Engineer: The target is a peptidase inhibitor of family I36 from Saccharothrix: MSATKIRHAAALVTAIAGLVLTPTGDASATQVVCGYHHVNPDQNEGAIAVYTHCADSFILIHIDNSNGHAYHRCVSPWSSVPFFRGDGVTNAYYVPITPETMVINGKRMCRLGQPPARVAATAL

The starting minibinder is: QERMSLAEFFEIAEAVRQGYATGALDARRFLEPLGAVVQNAESQLSFRELREFMRRVREVYREFLASQ

Backbone model:
Amino acid sequence: MSATKIRHAAALVTAIAGLVLTPTGDASATQVVCGYHHVNPDQNEGAIAVYTHCADSFILIHIDNSNGHAYHRCVSPWSSVPFFRGDGVTNAYYVPITPETMVINGKRMCRLGQPPARVAATAL
Amino acid sequence: QERMSLAEFFEIAEAVRQGYATGALDARRFLEPLGAVVQNAESQLSFRELREFMRRVREVYREFLASQ
């Protein structure tokens, strides 16, 4: 089945990490890294970067690719969009355009279709 | 709105399937909602949850193809 490592016996592991803790501050504000940032793939399910949205709104972000393309993506409240090695994403940032959303089964969700992003090289 | 759980995503996928099965959605109006659900799940579910959810999504899509 799954050769998940399974580890039930992982019980011992937890003690070590937990300790630090919460420093300060306030654990809740540990989300000090909002927006686009690089992450350790070992701790992020293989992702090498994420865009983390840290508010209650639905927003639109602009995503640049190393191949010269760009696109917009809607991001839900308090969610993290992962980017993986091979996706080619080089940056992502908020843009002040209202994202397109929909409601399914009483839950608001981002639509796939969003206003297009312009690539500067093509605007000549 | 809060981050949605795996169970909520299963309910939403079922709502999309029912919309098509009952004729409330035609083929064009089925695929976009299904794709949107997947994109939203990608940013809200853990990897393990997403893998499990995608198994359900593939079943829903297969049923759609079989109905063509």

Analyst: Every structure and binding outcome here is a prediction, with no experimental measurement behind it.

Engineer: Give me a call on binder Glu8 to Arg, Ile12 to Met and Glu42 to Lys: keep, cut, or indifferent?

Analyst: Cut; predicted binding worsens sharply. Glu8 and Glu42 form salt bridges with target Lys107 and Arg73. Reversing their charges removes both and puts Arg8 beside a like charge, a plausible cause. Met12 still lies against target Ile104 and Met109. The starting design remains our reference.

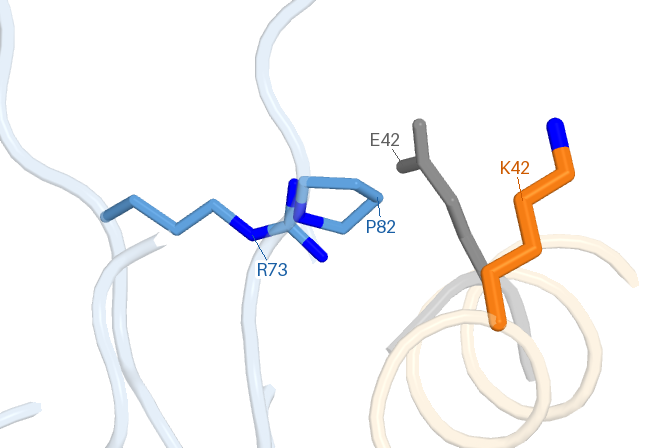
Glu42 to Lys near target Arg73 and Pro82, with the old side chain gray, the new one orange and target residues blue. The close-ups each come from a single predicted structure, whose polar contacts are dashed; a bond that most other predictions lack is treated as absent in the text.

Engineer: What's the effect of Phe9 to Tyr, Val37 to Lys and Glu42 to Pro?

Analyst: Negative, strongly so in the prediction, and no reliable complex emerges. Lys37 puts charge where valine meets target Met109, while Pro42 cannot pair with target Arg73 and may distort the binder's second helix.

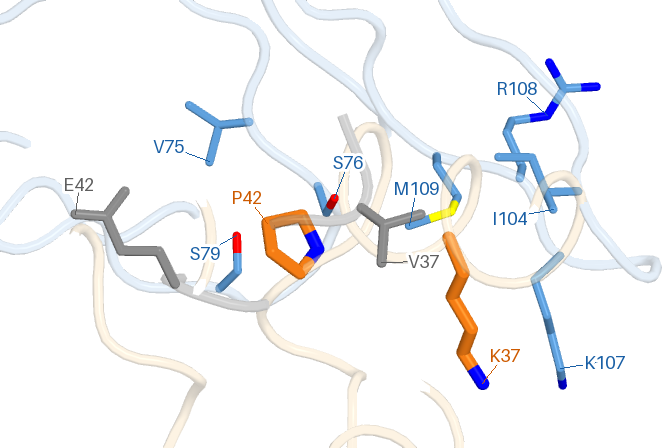
Glu42 to Pro and Val37 to Lys, laid onto the reference pose, with target Ser76, Ile104 and Met109.

Engineer: Does the mutant with Ala15 to Gly and Glu32 to Leu bind more tightly than the reference?

Analyst: No; predicted binding is much weaker. Gly15 only grazes target Asn105, and Leu32 gives up the salt bridge to target Arg111. The binder shifts, drawing its Val16 off target Ile104. Glycine may also loosen the first helix.

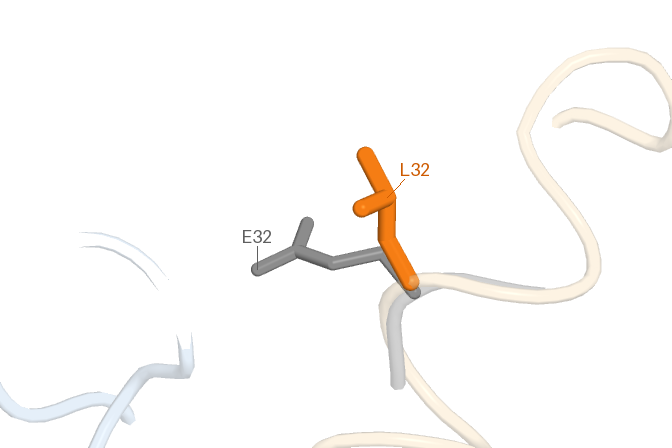
Glu32 to Leu, with the old binder laid onto the new pose and no target residue close enough to draw.

Engineer: What's the likely effect of Glu8 to Ile, Glu32 to Asp and Ser43 to Asn?

Analyst: Likely a large loss in binding. The salt bridges to target Lys107 and Arg111 disappear, as does Ser43's backbone hydrogen bond with target Ser80. Asn43 bonds to target Arg73 instead, while binder Glu42 loses its pairing with that arginine. Any of these losses could contribute.

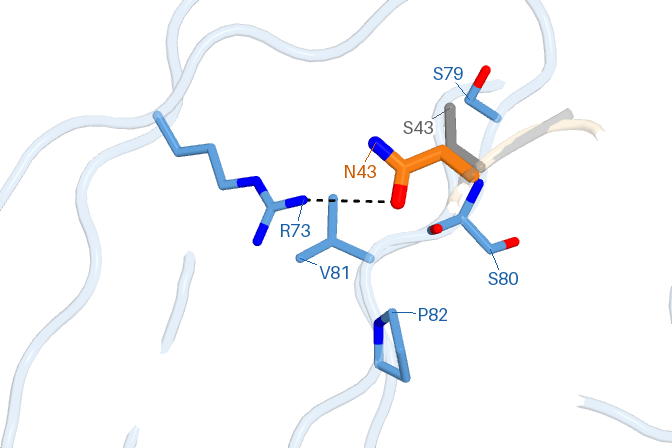
Ser43 to Asn near target Arg73, Ser80 and Val81, with the old binder laid onto the new pose.

Engineer: Keep, cut, or indifferent on Arg3 to Lys, Glu11 to Pro and Val16 to Glu?

Analyst: Cut; modelled binding worsens. Positions 3 and 11 stay at the interface's fringe, but Glu16 largely loses valine's contact with target Ile104. The binder shifts and finds other contacts, which apparently don't offset a charge beside a hydrophobic patch and a proline within a helix.

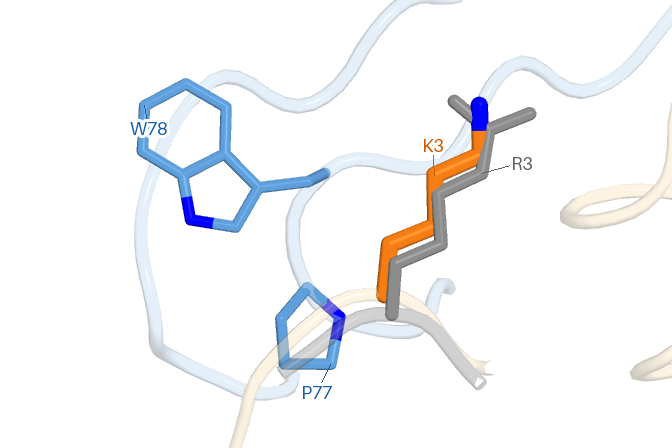
Arg3 to Lys near target Pro77 and Trp78, with the old binder laid onto the new pose.

Engineer: A verdict on Val37 to Trp, Gln44 to Thr and Ser46 to His?

Analyst: Negative, by a wide computed margin. No dependable pose is found, so I can only infer why. Tryptophan may be too bulky against target Met109, and threonine too short to retain Gln44's hydrogen bond to target Ser76. Ser46 has no steady contact to lose.

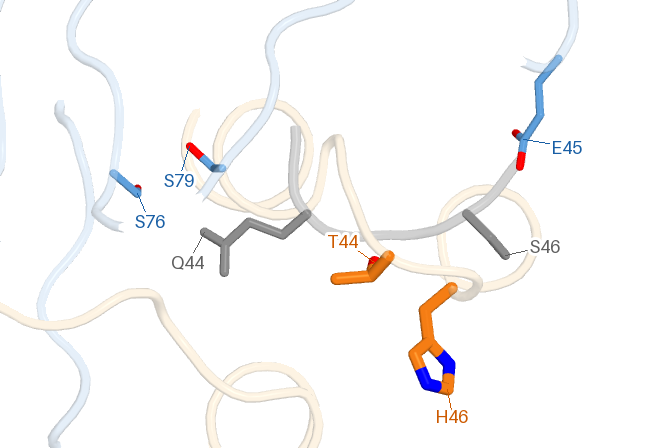
Gln44 to Thr and Ser46 to His, laid onto the reference pose, with target Glu45, Ser76 and Ser79.

Engineer: Do Phe10 to Leu, Ala13 to Leu and Ala24 to Glu give tighter binding than the reference?

Analyst: Yes, this mutant is predicted to bind more tightly and becomes the reference. The contacts don't explain it: none of these positions steadily touches the target before or after, and binder Met4 leaves target Met109 as the pose shifts. Better packing within the binder is one possibility.

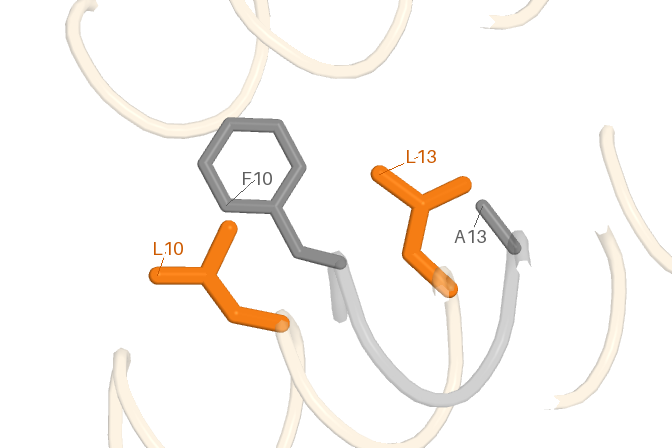
Phe10 to Leu and Ala13 to Leu, with no target residue close enough to draw.

Engineer: What should I expect from Arg3 to Lys with Pro33 to Ala?

Analyst: Likely a gain in binding, and both carry forward. The pose moves, yet position 3 still just brushes target Trp78, and position 33 target Met102 and Ile104. Alanine may make the second helix more regular than proline does, though its effect isn't isolated.

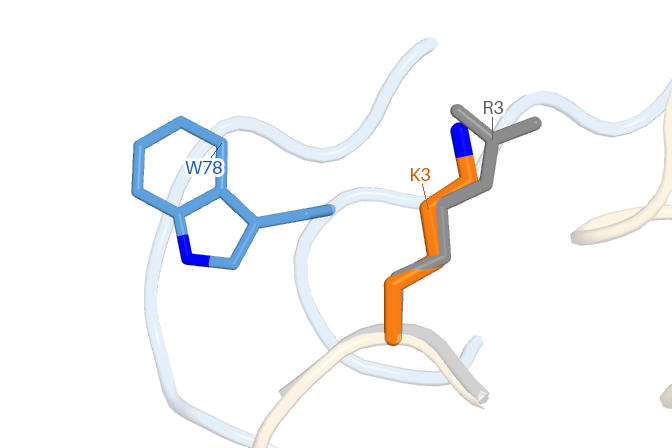
Arg3 to Lys near target Trp78, with the old binder laid onto the new pose.

Engineer: Your call on Lys3 to Arg, Glu8 to Trp and Phe53 to Leu?

Analyst: Keep; predicted binding improves, making this the reference. Trp8 trades a salt bridge for packing against target Lys107 and Arg108, whose long side chains can suit an aromatic ring. Binder Glu11 also settles against Lys107, Met4 moves to target Phe58 and Ser76, and Gln1 releases target Arg108. Arg3 and Leu53 make no steady contact, but the credit belongs to the set.

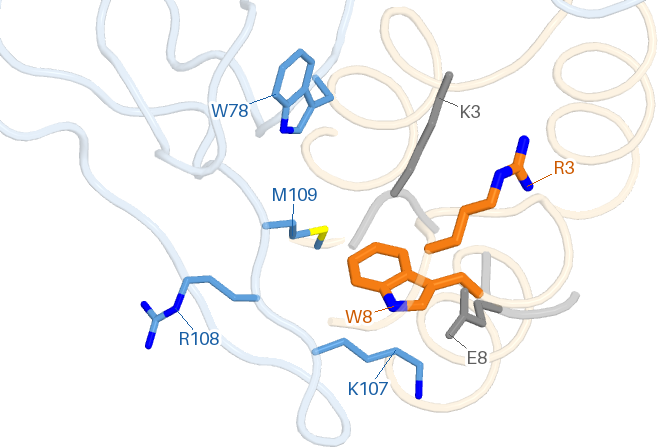
Glu8 to Trp and Lys3 to Arg, with target Trp78, Lys107 and Arg108.

Engineer: How do Glu11 to Ser, Ala33 to Asn and Gln39 to Ser affect binding?

Analyst: Negatively, with a large predicted drop. Ser11 exchanges the salt bridge to target Lys107 for a hydrogen bond to Asn105. Ser39 bonds to target Arg73 but lacks glutamine's packing against it and Leu112. Asn33 gains target Ile104, while binder Val37 leaves target Met109. The new contacts seem a poor trade.

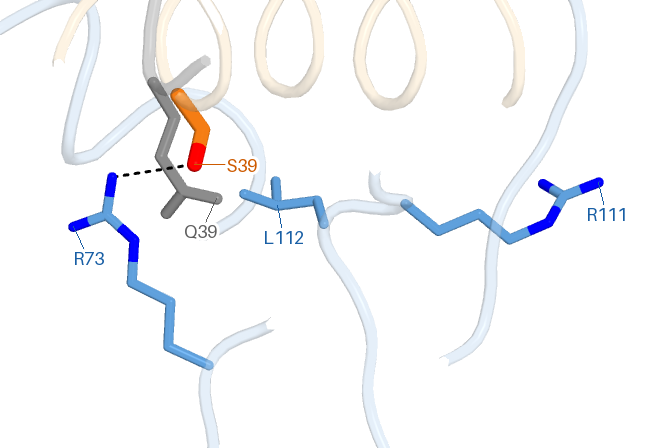
Gln39 to Ser, with target Arg73, Arg111 and Leu112.

Engineer: Is binding tighter than the reference with Glu32 to Asp, Val37 to Ile and Ser43 to Gly?

Analyst: No, predicted binding is essentially unchanged, so the reference stays. Ile37 still rests on target Met109, and Gly43 keeps the backbone bond with target Ser80 despite losing Val81. The shorter Asp32 no longer pairs with target Arg111, which suggests that this bridge is dispensable here.

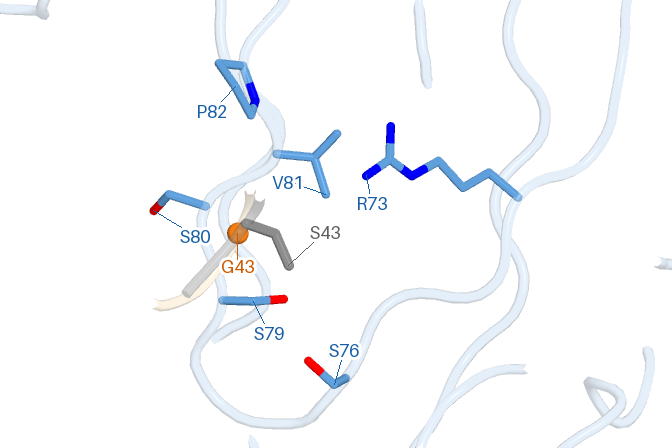
Ser43 to Gly, with target Arg73, Ser80 and Val81.

Engineer: What's the likely result of Trp8 to Glu and Phe47 to Pro?

Analyst: Likely no real change, and neither is adopted. Glu8 restores its salt bridge to target Lys107, and binder Gln1 returns to target Arg108. Pro47 still touches target Glu45 but loses the hydrogen bond to it and the packing against Leu19 and Val20. Either both aromatic rings are replaceable or opposing effects cancel.

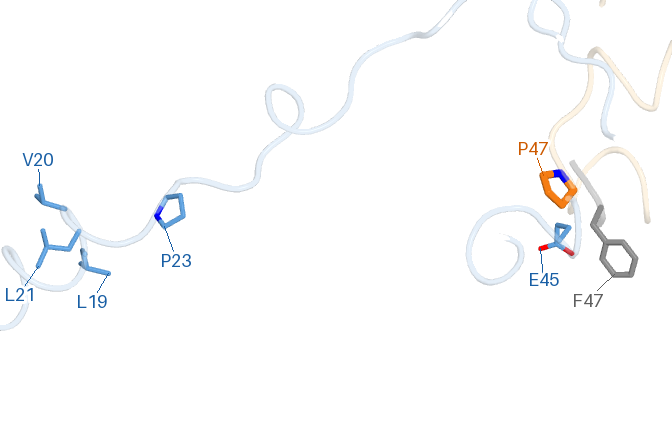
Phe47 to Pro, with target Leu19, Val20 and Glu45.

Engineer: Glu11 to Arg with Val16 to Ile: keep, cut, or indifferent?

Analyst: Cut; computed binding worsens. Ile16 preserves the contact with target Ile104, whereas Arg11 loses both packing and charge pairing with target Lys107. The binder shifts, and its Ala15 comes off target Asn105. The charge reversal is the likelier cause.

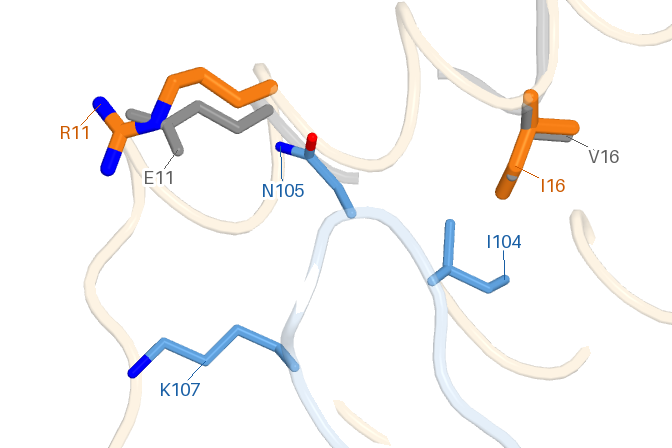
Glu11 to Arg and Val16 to Ile, with target Ile104, Asn105 and Lys107.

Engineer: What's the effect of Met4 to Ile, Leu34 to Val and Arg48 to Leu?

Analyst: Neutral, as modelled, so the reference holds. Ile4 loses target Phe58 and Ser76, Leu48 loses a salt bridge to target Asp26, and position 34 stays out of contact. A new bridge from binder Glu2 to target Lys107 and a hydrogen bond from binder Asn40 to target Ser76 may compensate.

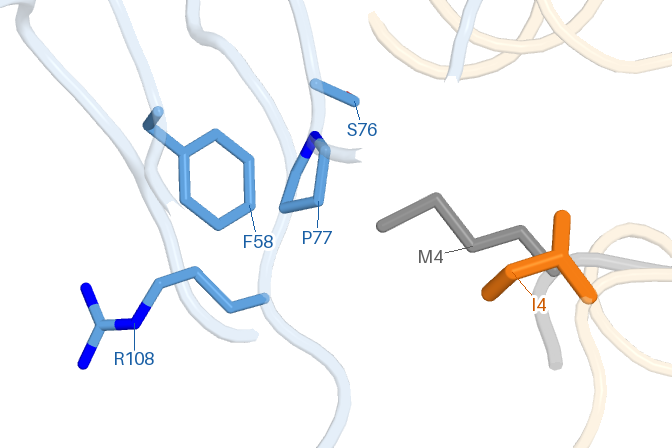
Met4 to Ile, with target Phe58, Ser76 and Arg108.

Engineer: Does the mutant with Ser43 to Leu and Arg58 to Glu bind more tightly than the reference?

Analyst: No; binding is expected to be far weaker. Leu43 still touches target Val81, but its backbone bond with Ser80 is gone, and binder Gln39 loses its hold on target Arg73. Position 58 has no steady contact either way, so I suspect leucine's bulk keeps the backbones apart.

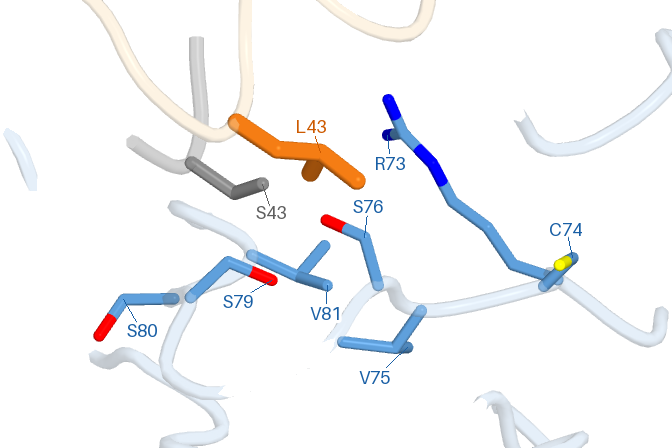
Ser43 to Leu, with target Arg73, Ser79, Ser80 and Val81.

Engineer: What's likely with Arg28 to Phe, Glu32 to Leu and Glu42 to Ala?

Analyst: A large predicted loss in binding. Removing the glutamates breaks the salt bridges to target Arg111 and Arg73, while Phe28 forfeits only a glancing contact with target Ser2. Since an earlier mutant tolerates losing the Arg111 bridge, Glu42 is the stronger suspect.

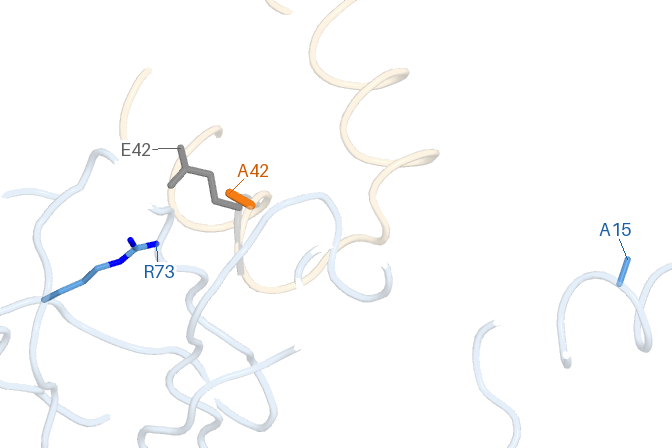
Glu42 to Ala, with target Ala15 and Arg73.

Engineer: Give me a call on Ile12 to Trp with Glu32 to Asp.

Analyst: Cut; predicted binding falls steeply. Trp12 retains target Ile104 and Met109 but swaps Lys107 for Met102. The binder moves, and its Met4 and Glu11 lose their packing. Asp32 again misses target Arg111, but it also occurs in a neutral mutant, which points toward tryptophan being too large here.

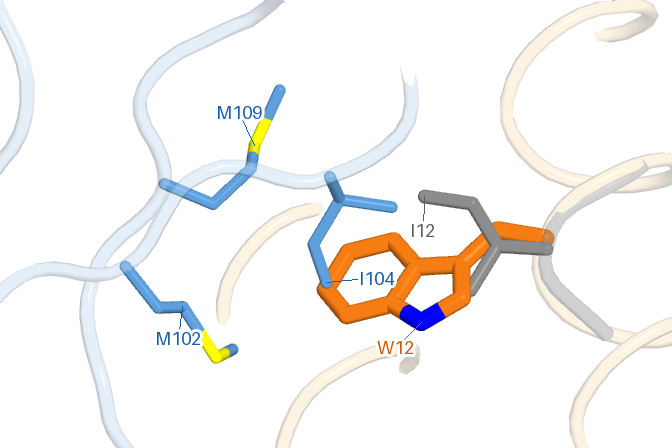
Ile12 to Trp near target Met102, Ile104 and Met109, with the old binder laid onto the new pose.

Engineer: What's the effect of Glu32 to Gln and Ala36 to Phe?

Analyst: Negative, heavily so in the prediction, with no trustworthy pose. Ala36 sits against target Met109, where a phenyl ring may not fit, and uncharged Gln32 cannot form a salt bridge with target Arg111.

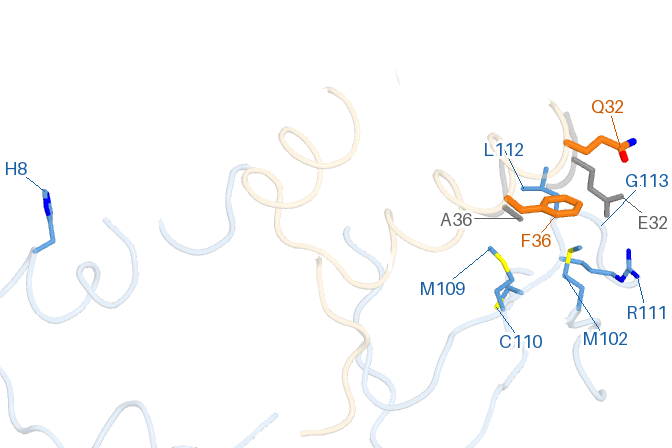
Ala36 to Phe and Glu32 to Gln, with target Met109, Arg111 and Leu112.

Engineer: Which design is best overall?

Analyst: The one carrying Glu8 to Trp, Phe10 to Leu, Ala13 to Leu, Ala24 to Glu, Pro33 to Ala and Phe53 to Leu. It is predicted to bind far better than the start, with a confidently modelled interface.

Its sequence is: QERMSLAWFLEILEAVRQGYATGELDARRFLEALGAVVQNAESQLSFRELRELMRRVREVYREFLASQ

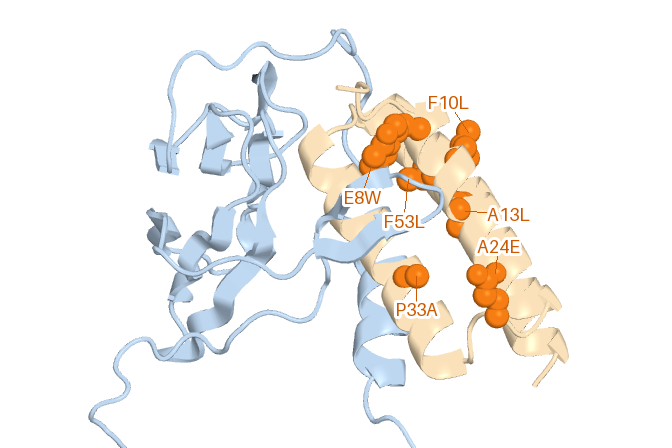
The final complex, with the target pale blue, the binder pale orange and side chains that differ from the start as orange spheres.

Engineer: What does this target want from a binder?

Analyst: The predictions favor modest hydrophobic side chains at binder positions 12, 16, 36 and 37, covering target Ile104 and Met109. They favor glutamates at 11 and 42, facing target Lys107 and Arg73, while Glu32's bridge to target Arg111 looks less essential. Position 8 appears to accept tryptophan or glutamate.

Along the second helix, they favor a tiny residue at 43, serine or glycine, that lets the backbone bond with target Ser80. Around it, the best design keeps Gln39, Asn40 and Gln44, hydrogen bonding to target Arg73, Cys110 and Ser76 respectively. Helix-friendly residues away from the main contacts may help too.

They argue against positive charges facing the target's basic residues, charges at 16 or 37, large rings at 12, 36 or 37, bulk at 43, and proline within the first two helices. Every mutant combines substitutions, so each of these preferences remains an inference.